# Substitutions in a minibinder directed at a Weissella FeS cluster biogenesis protein

## The target and its site

The target was an FeS cluster biogenesis domain-containing protein from Weissella, and the sequence used may represent a single domain of it. The site consisted mostly of loops, with contributions from strands and a helical stretch.

Target sequence: MYLTITDAALEKINPILKAEPGRRLVMMYEDGVSPYSHHGEVAMQVSFVFAIIREDQPLLPWFDETIDSSIGPLPIKGYSKDYMIPNMVLDVKKFGGVVLRGDSGVIDDTPEIRDETATVTD

Starting sequence of the 94-residue minibinder: SEREAFREILEPAHKKLHEIFKKFRGKPASPENLKEFREAVVEALRPFRKDMNEELKDRLMIVMSKPIQLFPKKYRPAYRKAFEEALDEVLAEQ

Modelled complex:
């Protein structure tokens, strides 16, 4: 598994990710499982959230694996690999929305980039 | 709260359910395969039966709808129904 995050997609991520030191990006399959999940956003379609969290916010037990990416290892929910393709790209569409695609097609046509650095985790 | 109860119950069962769905998603929806699938789901959820209610059942049906989409299209209705039947069996054991 490898994710290329294009420069155009990084321009959308970095204002949040680089706003302060000690932030990290996670690739979150949105199924309502984790403190960073929004229960009302769980839908019947496969969806991913590229969430920015603080390094001191917990990953375990939810984000128990990583995948390699163009910006380093990304924490993932290990079972979310079932929806991934060996070579993936997070890119920006012609009109400014993001898309998660792979060699064999689109994985998520509307992935979200979301700031979870204020999320209370107990 | 509903969020805390959902997270506490769903989290420990969720990985087991995902493993079960992965095991069966290549299998035809035969009576034997559906029976084995139902039994596996009931067994995985039995430790949480006293916390199971109609609301948690509805949430599990929603959460597991995405794993169902990994089944071949022709088998999805049968496995979805079998999953719901397994949840109903767990509810009835209370």
């Amino acid at each position: 598994m490898y994710l290329t995050i294009t420069d155009a997609a990084l321009e959308k991520i970095n204002p949040i990710l680089k706003a302060e030191p000690g932030r990290r990006l996670v690739m979150m399959y949105e199924d309502g499982v984790s403190p960073y999940s929004h229960h009302g956003e769980v839908a019947m379609q496969v969806s991913f959230v590229f969430a920015i969290i603080r390094e001191d916010q917990p990953l375990l037990p939810w984000f128990d694996e990583t995948i390699d990416s163009s910006i380093g290892p990304l924490p993932i929910k290990g079972y979310s690999k079932d929806y991934m393709i060996p070579n993936m790209v997070l890119d920006v569409k012609k009109f400014g929305g993001v898309v998660l695609r792979g060699d064999s097609g689109v994985i998520d046509d509307t992935p979200e980039i979301r700031d979870e650095t204020a999320t209370v985790t107990d | 709260s509903e969020r805390e109860a959902f997270r506490e119950i769903l989290e420990p069962a969720h990985k087991k359910l995902h493993e079960i769905f992965k095991k069966f998603r290549g299998k035809p929806a035969s009576p034997e395969n559906l029976k084995e699938f139902r039994e596996a789901v009931v067994e995985a959820l039995r430790p949480f039966r006293k916390d199971m209610n109609e609301e948690l059942k509805d949430r599990l049906m929603i959460v597991m709808s995405k794993p169902i989409q990994l089944f071949p299209k022709k088998y999805r209705p049968a496995y979805r129904k079998a999953f719901e039947e397994a949840l109903d069996e767990v509810l009835a054991e209370q």

All structures, gains, losses and ties described here were computed, not measured. Every substitution was made in the binder, and each design was built on and compared with the current lead, the best design up to that point. The starting design, which could not be placed on the target with confidence, served as the first lead.

## The binder's first and third helices

The first design changed histidine 14 to asparagine in helix 1 and glutamine 69 to proline in helix 3, and it underperformed in silico. No reliable pose emerged. Proline lacks a backbone amide hydrogen and may have disturbed the helix, but the two effects could not be separated.

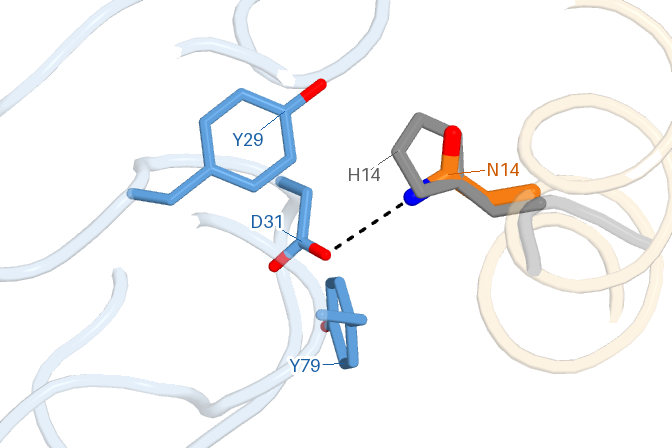
Histidine 14 to asparagine near target Tyr29, Asp31 and Tyr79, with the old binder laid onto the new pose, the old side chain gray, the new one orange and target residues blue. Dashes in these pictures mark polar contacts in a single prediction; the discussion ignores those that don't recur across predictions.

Changing leucine 10 to glutamine and arginine 25 to phenylalanine was computed to be unfavorable. Helix 1 traded a hydrophobic side chain for a polar one and a positive charge for an aromatic ring. The binder's placement stayed uncertain, so no contact could account for the result.

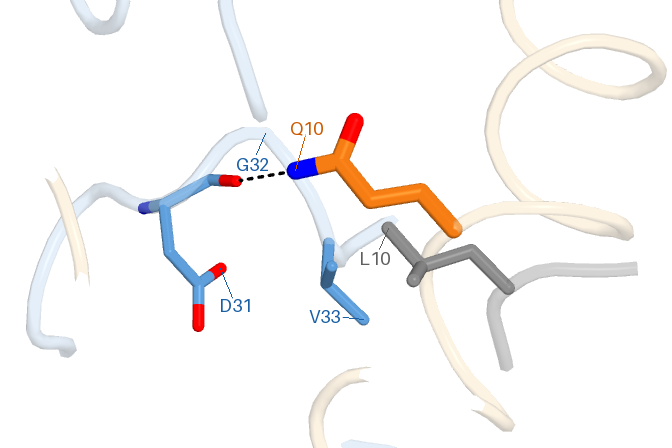
Leucine 10 to glutamine, shown with target Asp31, Gly32 and Val33.

Leucine 10 to tyrosine with arginine 25 to lysine was also expected to hurt. This pair kept the charge at position 25 and put a bulkier group at position 10, again without a well-defined complex.

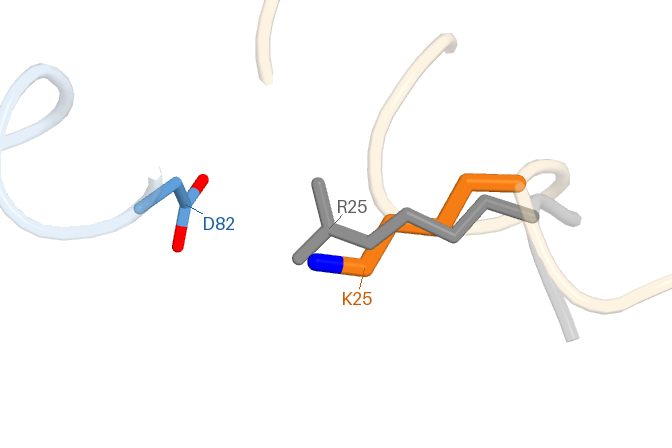
Arginine 25 to lysine, shown with target Asp82.

Glutamine 69 to tyrosine, made alone, underperformed the current lead in silico. The loss could be assigned to replacing a flexible amide with a large ring, although no dependable pose showed why.

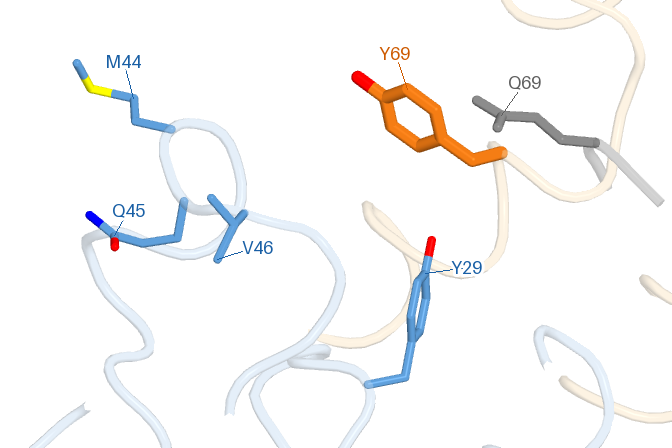
Glutamine 69 to tyrosine beside target Tyr29, Met44, Gln45 and Val46.

At the next position in helix 3, leucine 70 to asparagine was computed to be unfavorable. Asparagine is smaller, more polar and less suited to a helix than leucine. With the pose unresolved, any of these differences might have mattered.

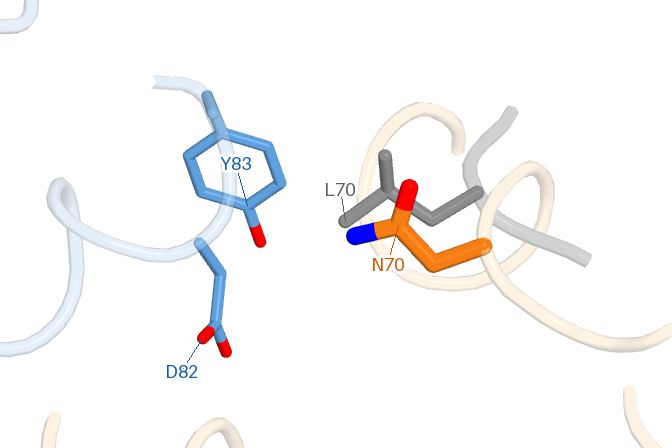
Leucine 70 to asparagine near target Asp82 and Tyr83.

A design combining isoleucine 62 to alanine and leucine 70 to valine was expected to hurt. Both substitutions shortened hydrophobic side chains on helix 3, plausibly leaving less surface for packing, though no reliable complex supported that reading.

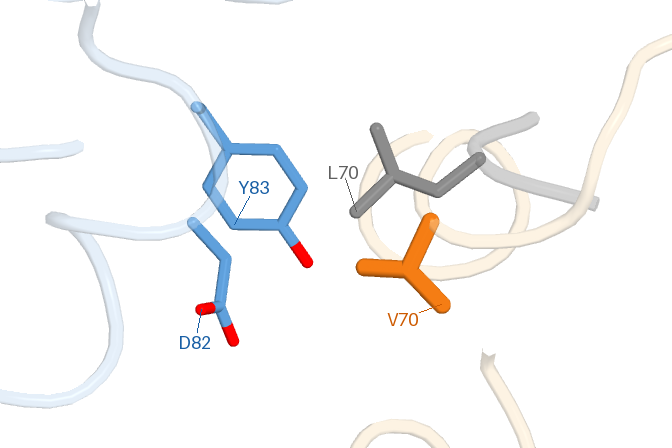
Leucine 70 to valine near target Asp82 and Tyr83.

Lysine 15 to methionine together with lysine 22 to glutamate underperformed in silico. The pair made helix 1 more negative, which may suit an acidic target poorly, but the binder's orientation was still undetermined.

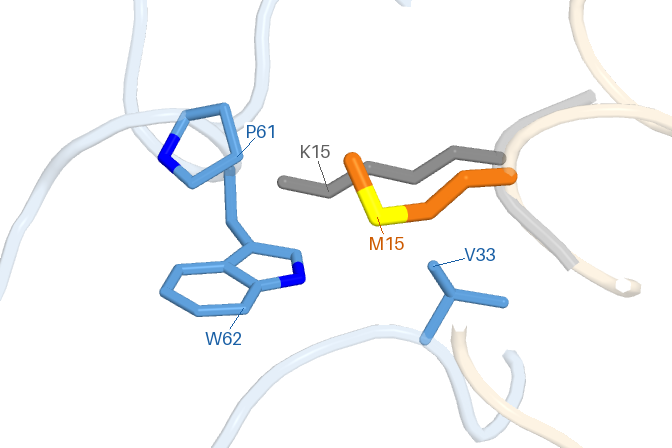
Lysine 15 to methionine with target Val33, Pro61 and Trp62, the old binder laid onto the new pose.

When leucine 10 was changed to lysine and glutamine 69 to asparagine, the computed effect was unfavorable, and no interface was resolved. Every replacement for binder Leu10 had fared worse, but always alongside another substitution.

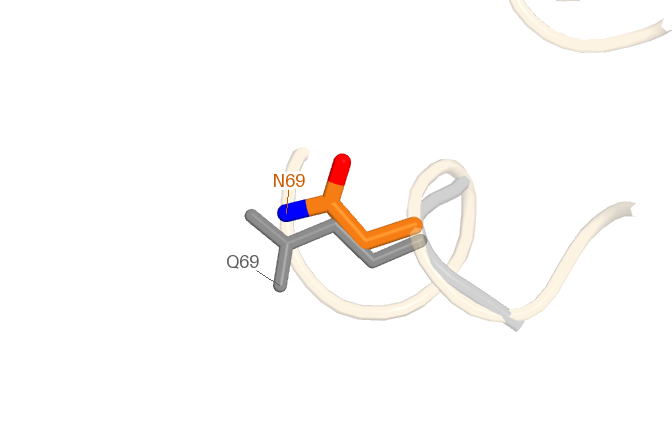
Glutamine 69 to asparagine, with the old binder laid onto the new pose and no target residue close enough to draw.

Lysine 22 to arginine with glutamine 69 to leucine performed about the same as the current lead in silico. The charge at position 22 was preserved, and leucine is well accommodated in helices, which may explain the tolerance. The pose remained uncertain, and the design was not carried forward.

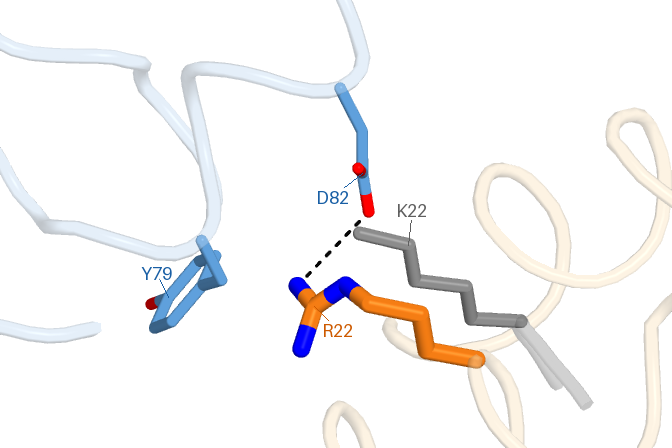
Lysine 22 to arginine, shown with target Tyr79 and Asp82.

Arginine 25 to phenylalanine, paired this time with serine 65 to tryptophan, was expected to hurt. An added aromatic ring on each helix did not settle the binder on the target, and the starting design remained the current lead.

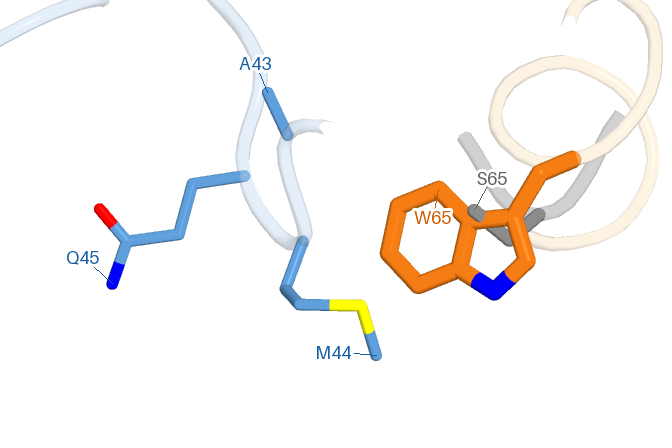
Serine 65 to tryptophan beside target Ala43, Met44 and Gln45.

Arginine 7 to tryptophan with glutamate 8 to tyrosine outperformed the current lead in silico. Where there had been no dependable pose, binder Trp7 now lay against target Ser34, Pro35 and Trp62, and binder Tyr8 also rested on target Trp62. Aromatic rings pack well against proline and tryptophan, so the pair probably anchored this end of helix 1, although neither was tested alone. Both substitutions were carried forward.

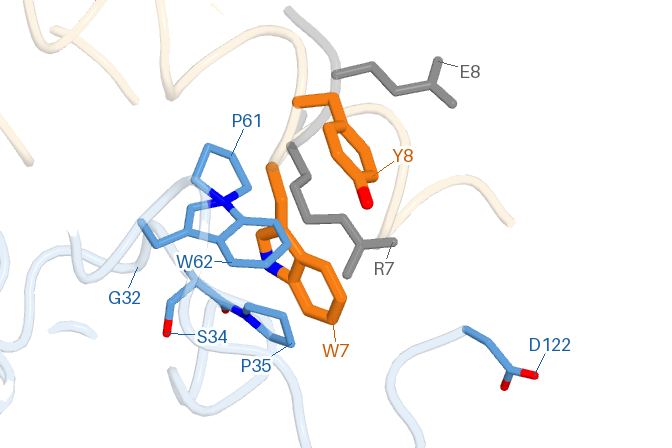
Arginine 7 to tryptophan and glutamate 8 to tyrosine, with target Gly32, Ser34, Pro35, Pro61, Trp62 and Asp122.

## The region around target Asp82

Serine 65 to asparagine combined with leucine 70 to isoleucine was computed to be unfavorable. In the current lead, binder Ser65 made no consistent contact with the target, whereas Leu70 packed against target Asp82 and Tyr83. The new design had no reliable pose. Isoleucine branches closer to the backbone and may have fitted that surface less well, but the asparagine could also have contributed.

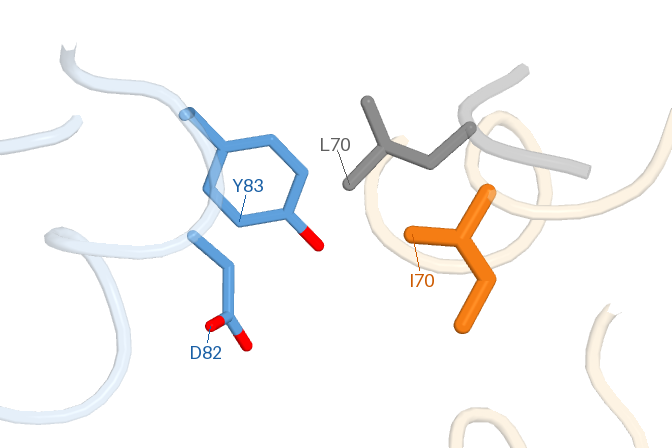
Leucine 70 to isoleucine beside target Asp82 and Tyr83.

On its own, leucine 70 to glutamine underperformed in silico. The packing on target Asp82 and Tyr83 gave way to an uncertain placement. Since asparagine, valine, isoleucine and glutamine had all appeared in poorer designs, the position seemed to favor both the hydrophobicity and the shape of leucine.

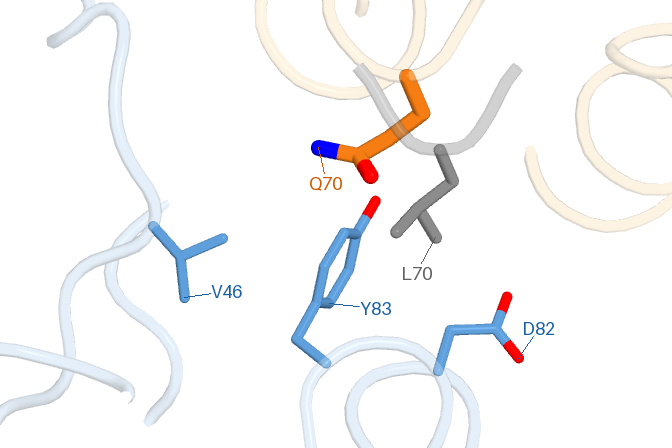
Leucine 70 to glutamine with target Val46, Asp82 and Tyr83.

Lysine 22 to glutamine was expected to hurt. Binder Lys22 had only grazed target Asp82, yet the complex became ill-defined without it. Attraction between opposite charges acts beyond direct contact, an explanation consistent with the earlier tie involving arginine and the loss involving glutamate.

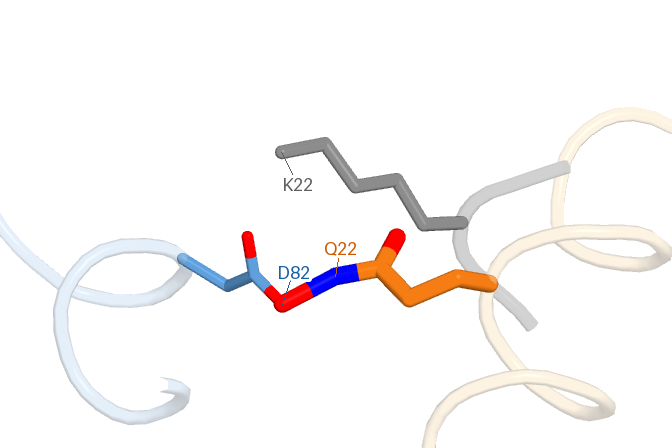
Lysine 22 to glutamine near target Asp82.

The design with lysine 22 to tyrosine and proline 67 to alanine underperformed by a wide margin in silico. Binder Lys22 had sat at the edge of target Asp82, and Pro67 had brushed target Tyr29 and Tyr83; afterwards no pose was trustworthy. Removing the positive charge may again have mattered, but such light contacts did not explain the size of the drop.

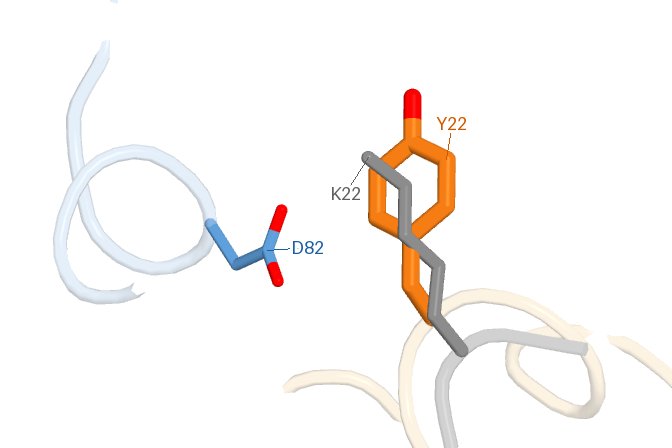
Lysine 22 to tyrosine near target Asp82.

## The region around target Tyr29, Tyr79 and Tyr83

Histidine 14 to asparagine, now made alone, was computed to be favorable. Binder His14 had formed a hydrogen bond to target Asp31 and packed on Val33 and Tyr79. The smaller Asn14 hydrogen-bonded to target Tyr79 instead and still packed against it. Elsewhere, the backbone of binder Trp7 gained a hydrogen bond to target Trp62, and binder Lys66 came to rest on target Ala43, suggesting that the binder had reseated.

The design became the current lead. The same substitution had been part of the first design, where the accompanying proline or the absence of Trp7 and Tyr8 may have masked any benefit.

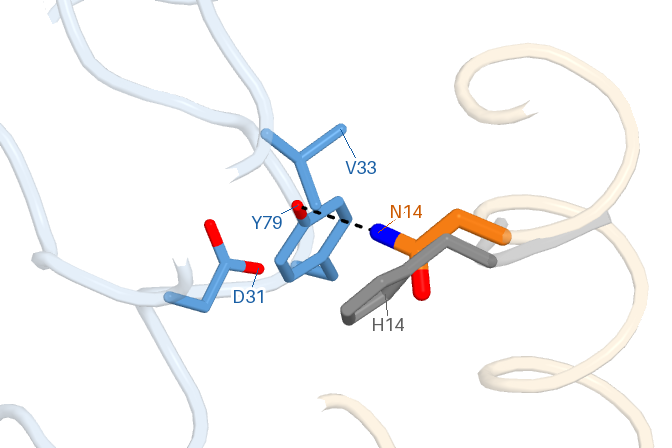
Histidine 14 to asparagine with target Asp31, Val33 and Tyr79.

Arginine 3 to leucine with proline 67 to arginine was computed to be strongly unfavorable. Binder Arg3 had made glancing contact with target His39, as had Pro67 with target Tyr29 and Tyr83, and the altered binder could no longer be placed reliably. A long, charged side chain may have crowded the tyrosines, although the loss of Arg3 could not be excluded as a cause.

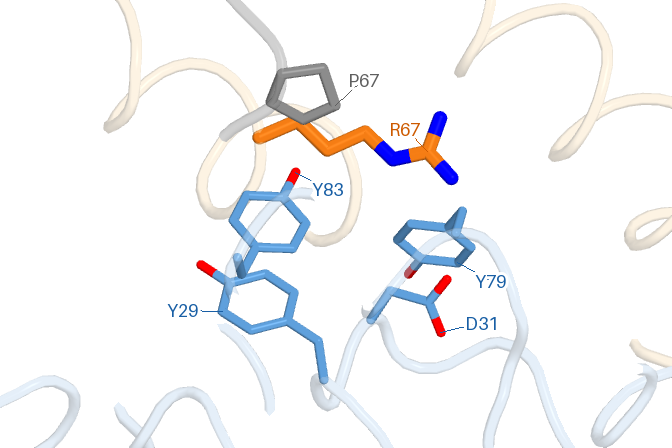
Proline 67 to arginine among target Tyr29, Asp31, Tyr79 and Tyr83.

Serine 65 to glutamate together with proline 67 to alanine was expected to help. Binder Glu65 packed on target Met44, presumably through its longer carbon chain, where serine had made no lasting contact. Ala67 touched target Tyr29 and Tyr83 as lightly as proline had. Binder Tyr8 gained packing on target Pro61, Lys66 shifted its packing from target Ala43 and Gln45 toward Asp31, and Val63 eased away from target Val33.

Both new residues favor helices, so a more regular helix 3 may have contributed, and both were retained. The result also suggested that the earlier large drop with Ala67 owed more to its partner, Tyr22, though the background had changed.

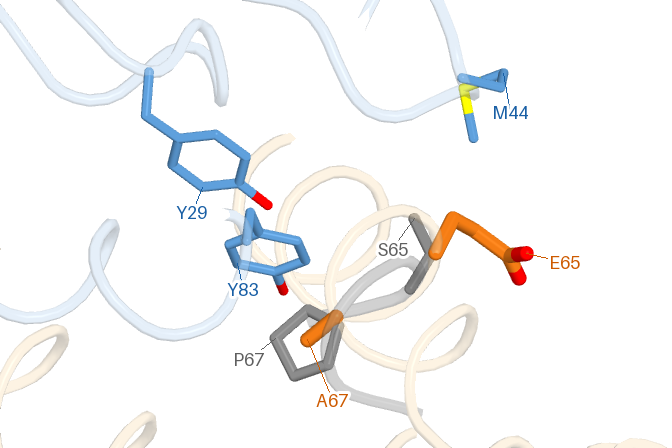
Proline 67 to alanine and serine 65 to glutamate, with target Tyr29, Met44 and Tyr83.

Valine 63 to proline with lysine 66 to histidine outperformed the current lead by a wide margin in silico. Binder Lys66 had packed on target Tyr29, Glu30 and Asp31, with hydrogen bonds to the backbone of Glu30 and Ala43. His66 packed on target Tyr29, Val46 and Tyr83, and hydrogen-bonded to Tyr29 and to the backbone of Ala43 and Gln45. A ring able both to donate and to accept hydrogen bonds seemed well matched to these aromatic and backbone groups.

Position 63 stayed peripheral, its faint contact moving from target Asp31 and Val33 to Tyr83. Binder His18 gained packing on target Tyr83 and Ile62 on target Asp31, while Asn14 lost its hydrogen bond to target Tyr79 and Lys15 lost one to the backbone of target Pro61. The histidine offered the clearer explanation, but the proline may have reshaped helix 3, and neither was isolated. Both were kept.

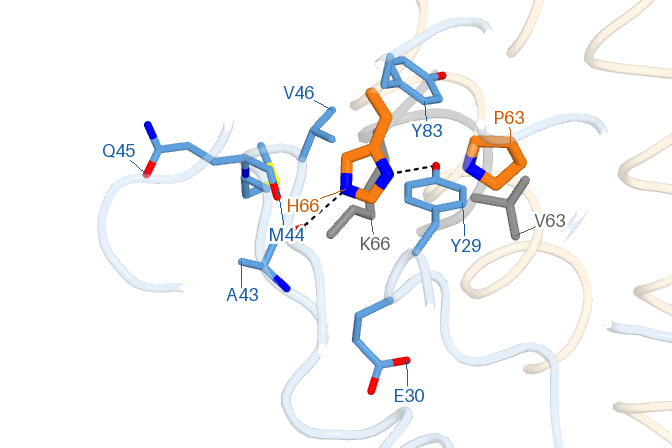
Lysine 66 to histidine and valine 63 to proline, with target Tyr29, Glu30, Ala43, Met44, Gln45, Val46 and Tyr83.

## The interface as a whole

This last design was the best overall. It far outperformed the starting design in silico and had a confidently predicted interface, carrying Trp7, Tyr8, Asn14, Pro63, Glu65, His66 and Ala67 as its new residues.

Final sequence: SEREAFWYILEPANKKLHEIFKKFRGKPASPENLKEFREAVVEALRPFRKDMNEELKDRLMIPMEHAIQLFPKKYRPAYRKAFEEALDEVLAEQ

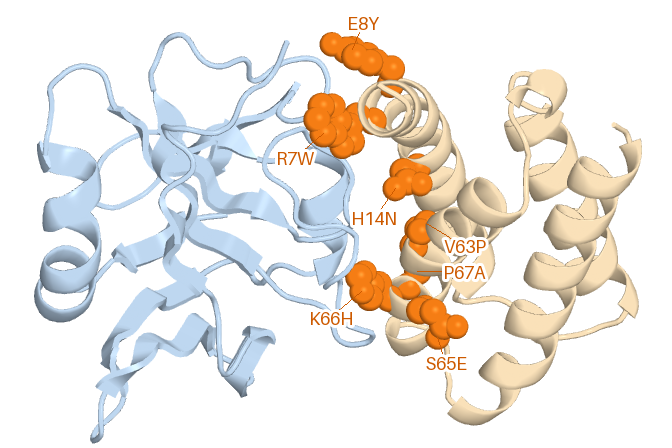
The final complex, with the target pale blue, the binder pale orange and side chains that differ from the start as orange spheres.

On helix 1, the predictions favored aromatic side chains at binder positions 7 and 8, against target Pro35, Pro61 and Trp62. They also favored a small amide at position 14, which finally hydrogen-bonded to target Asp31 and packed on Tyr79. Binder Leu10 covered target Val33, and His18 lay on target Tyr79 and Tyr83. Positive charge appeared to suit the acidic residues, with salt bridges from binder Lys15 to target Asp64 and from Arg25 to target Asp82. Binder Glu11 sat near the like charge of target Asp64, a possible liability that was not tested.

On helix 3, the predictions favored histidine at position 66, among target Tyr29, Val46 and Tyr83, in combination with proline at 63. They likewise favored glutamate at 65, reaching target Met44, paired with a small residue at 67. Leucine was preferred at 70, against target Asp82 and Tyr83. Binder Arg59, Ile62 and Gln69 supplied further contacts with the target's loops.

The clearest changes to avoid, on the computed evidence, were polar replacements for binder Leu70, neutralizing Lys22 and placing tyrosine at position 69. Paired substitutions gave weaker warnings against altering Leu10 or Arg25, putting β-branched residues at 70 and introducing arginine at 67.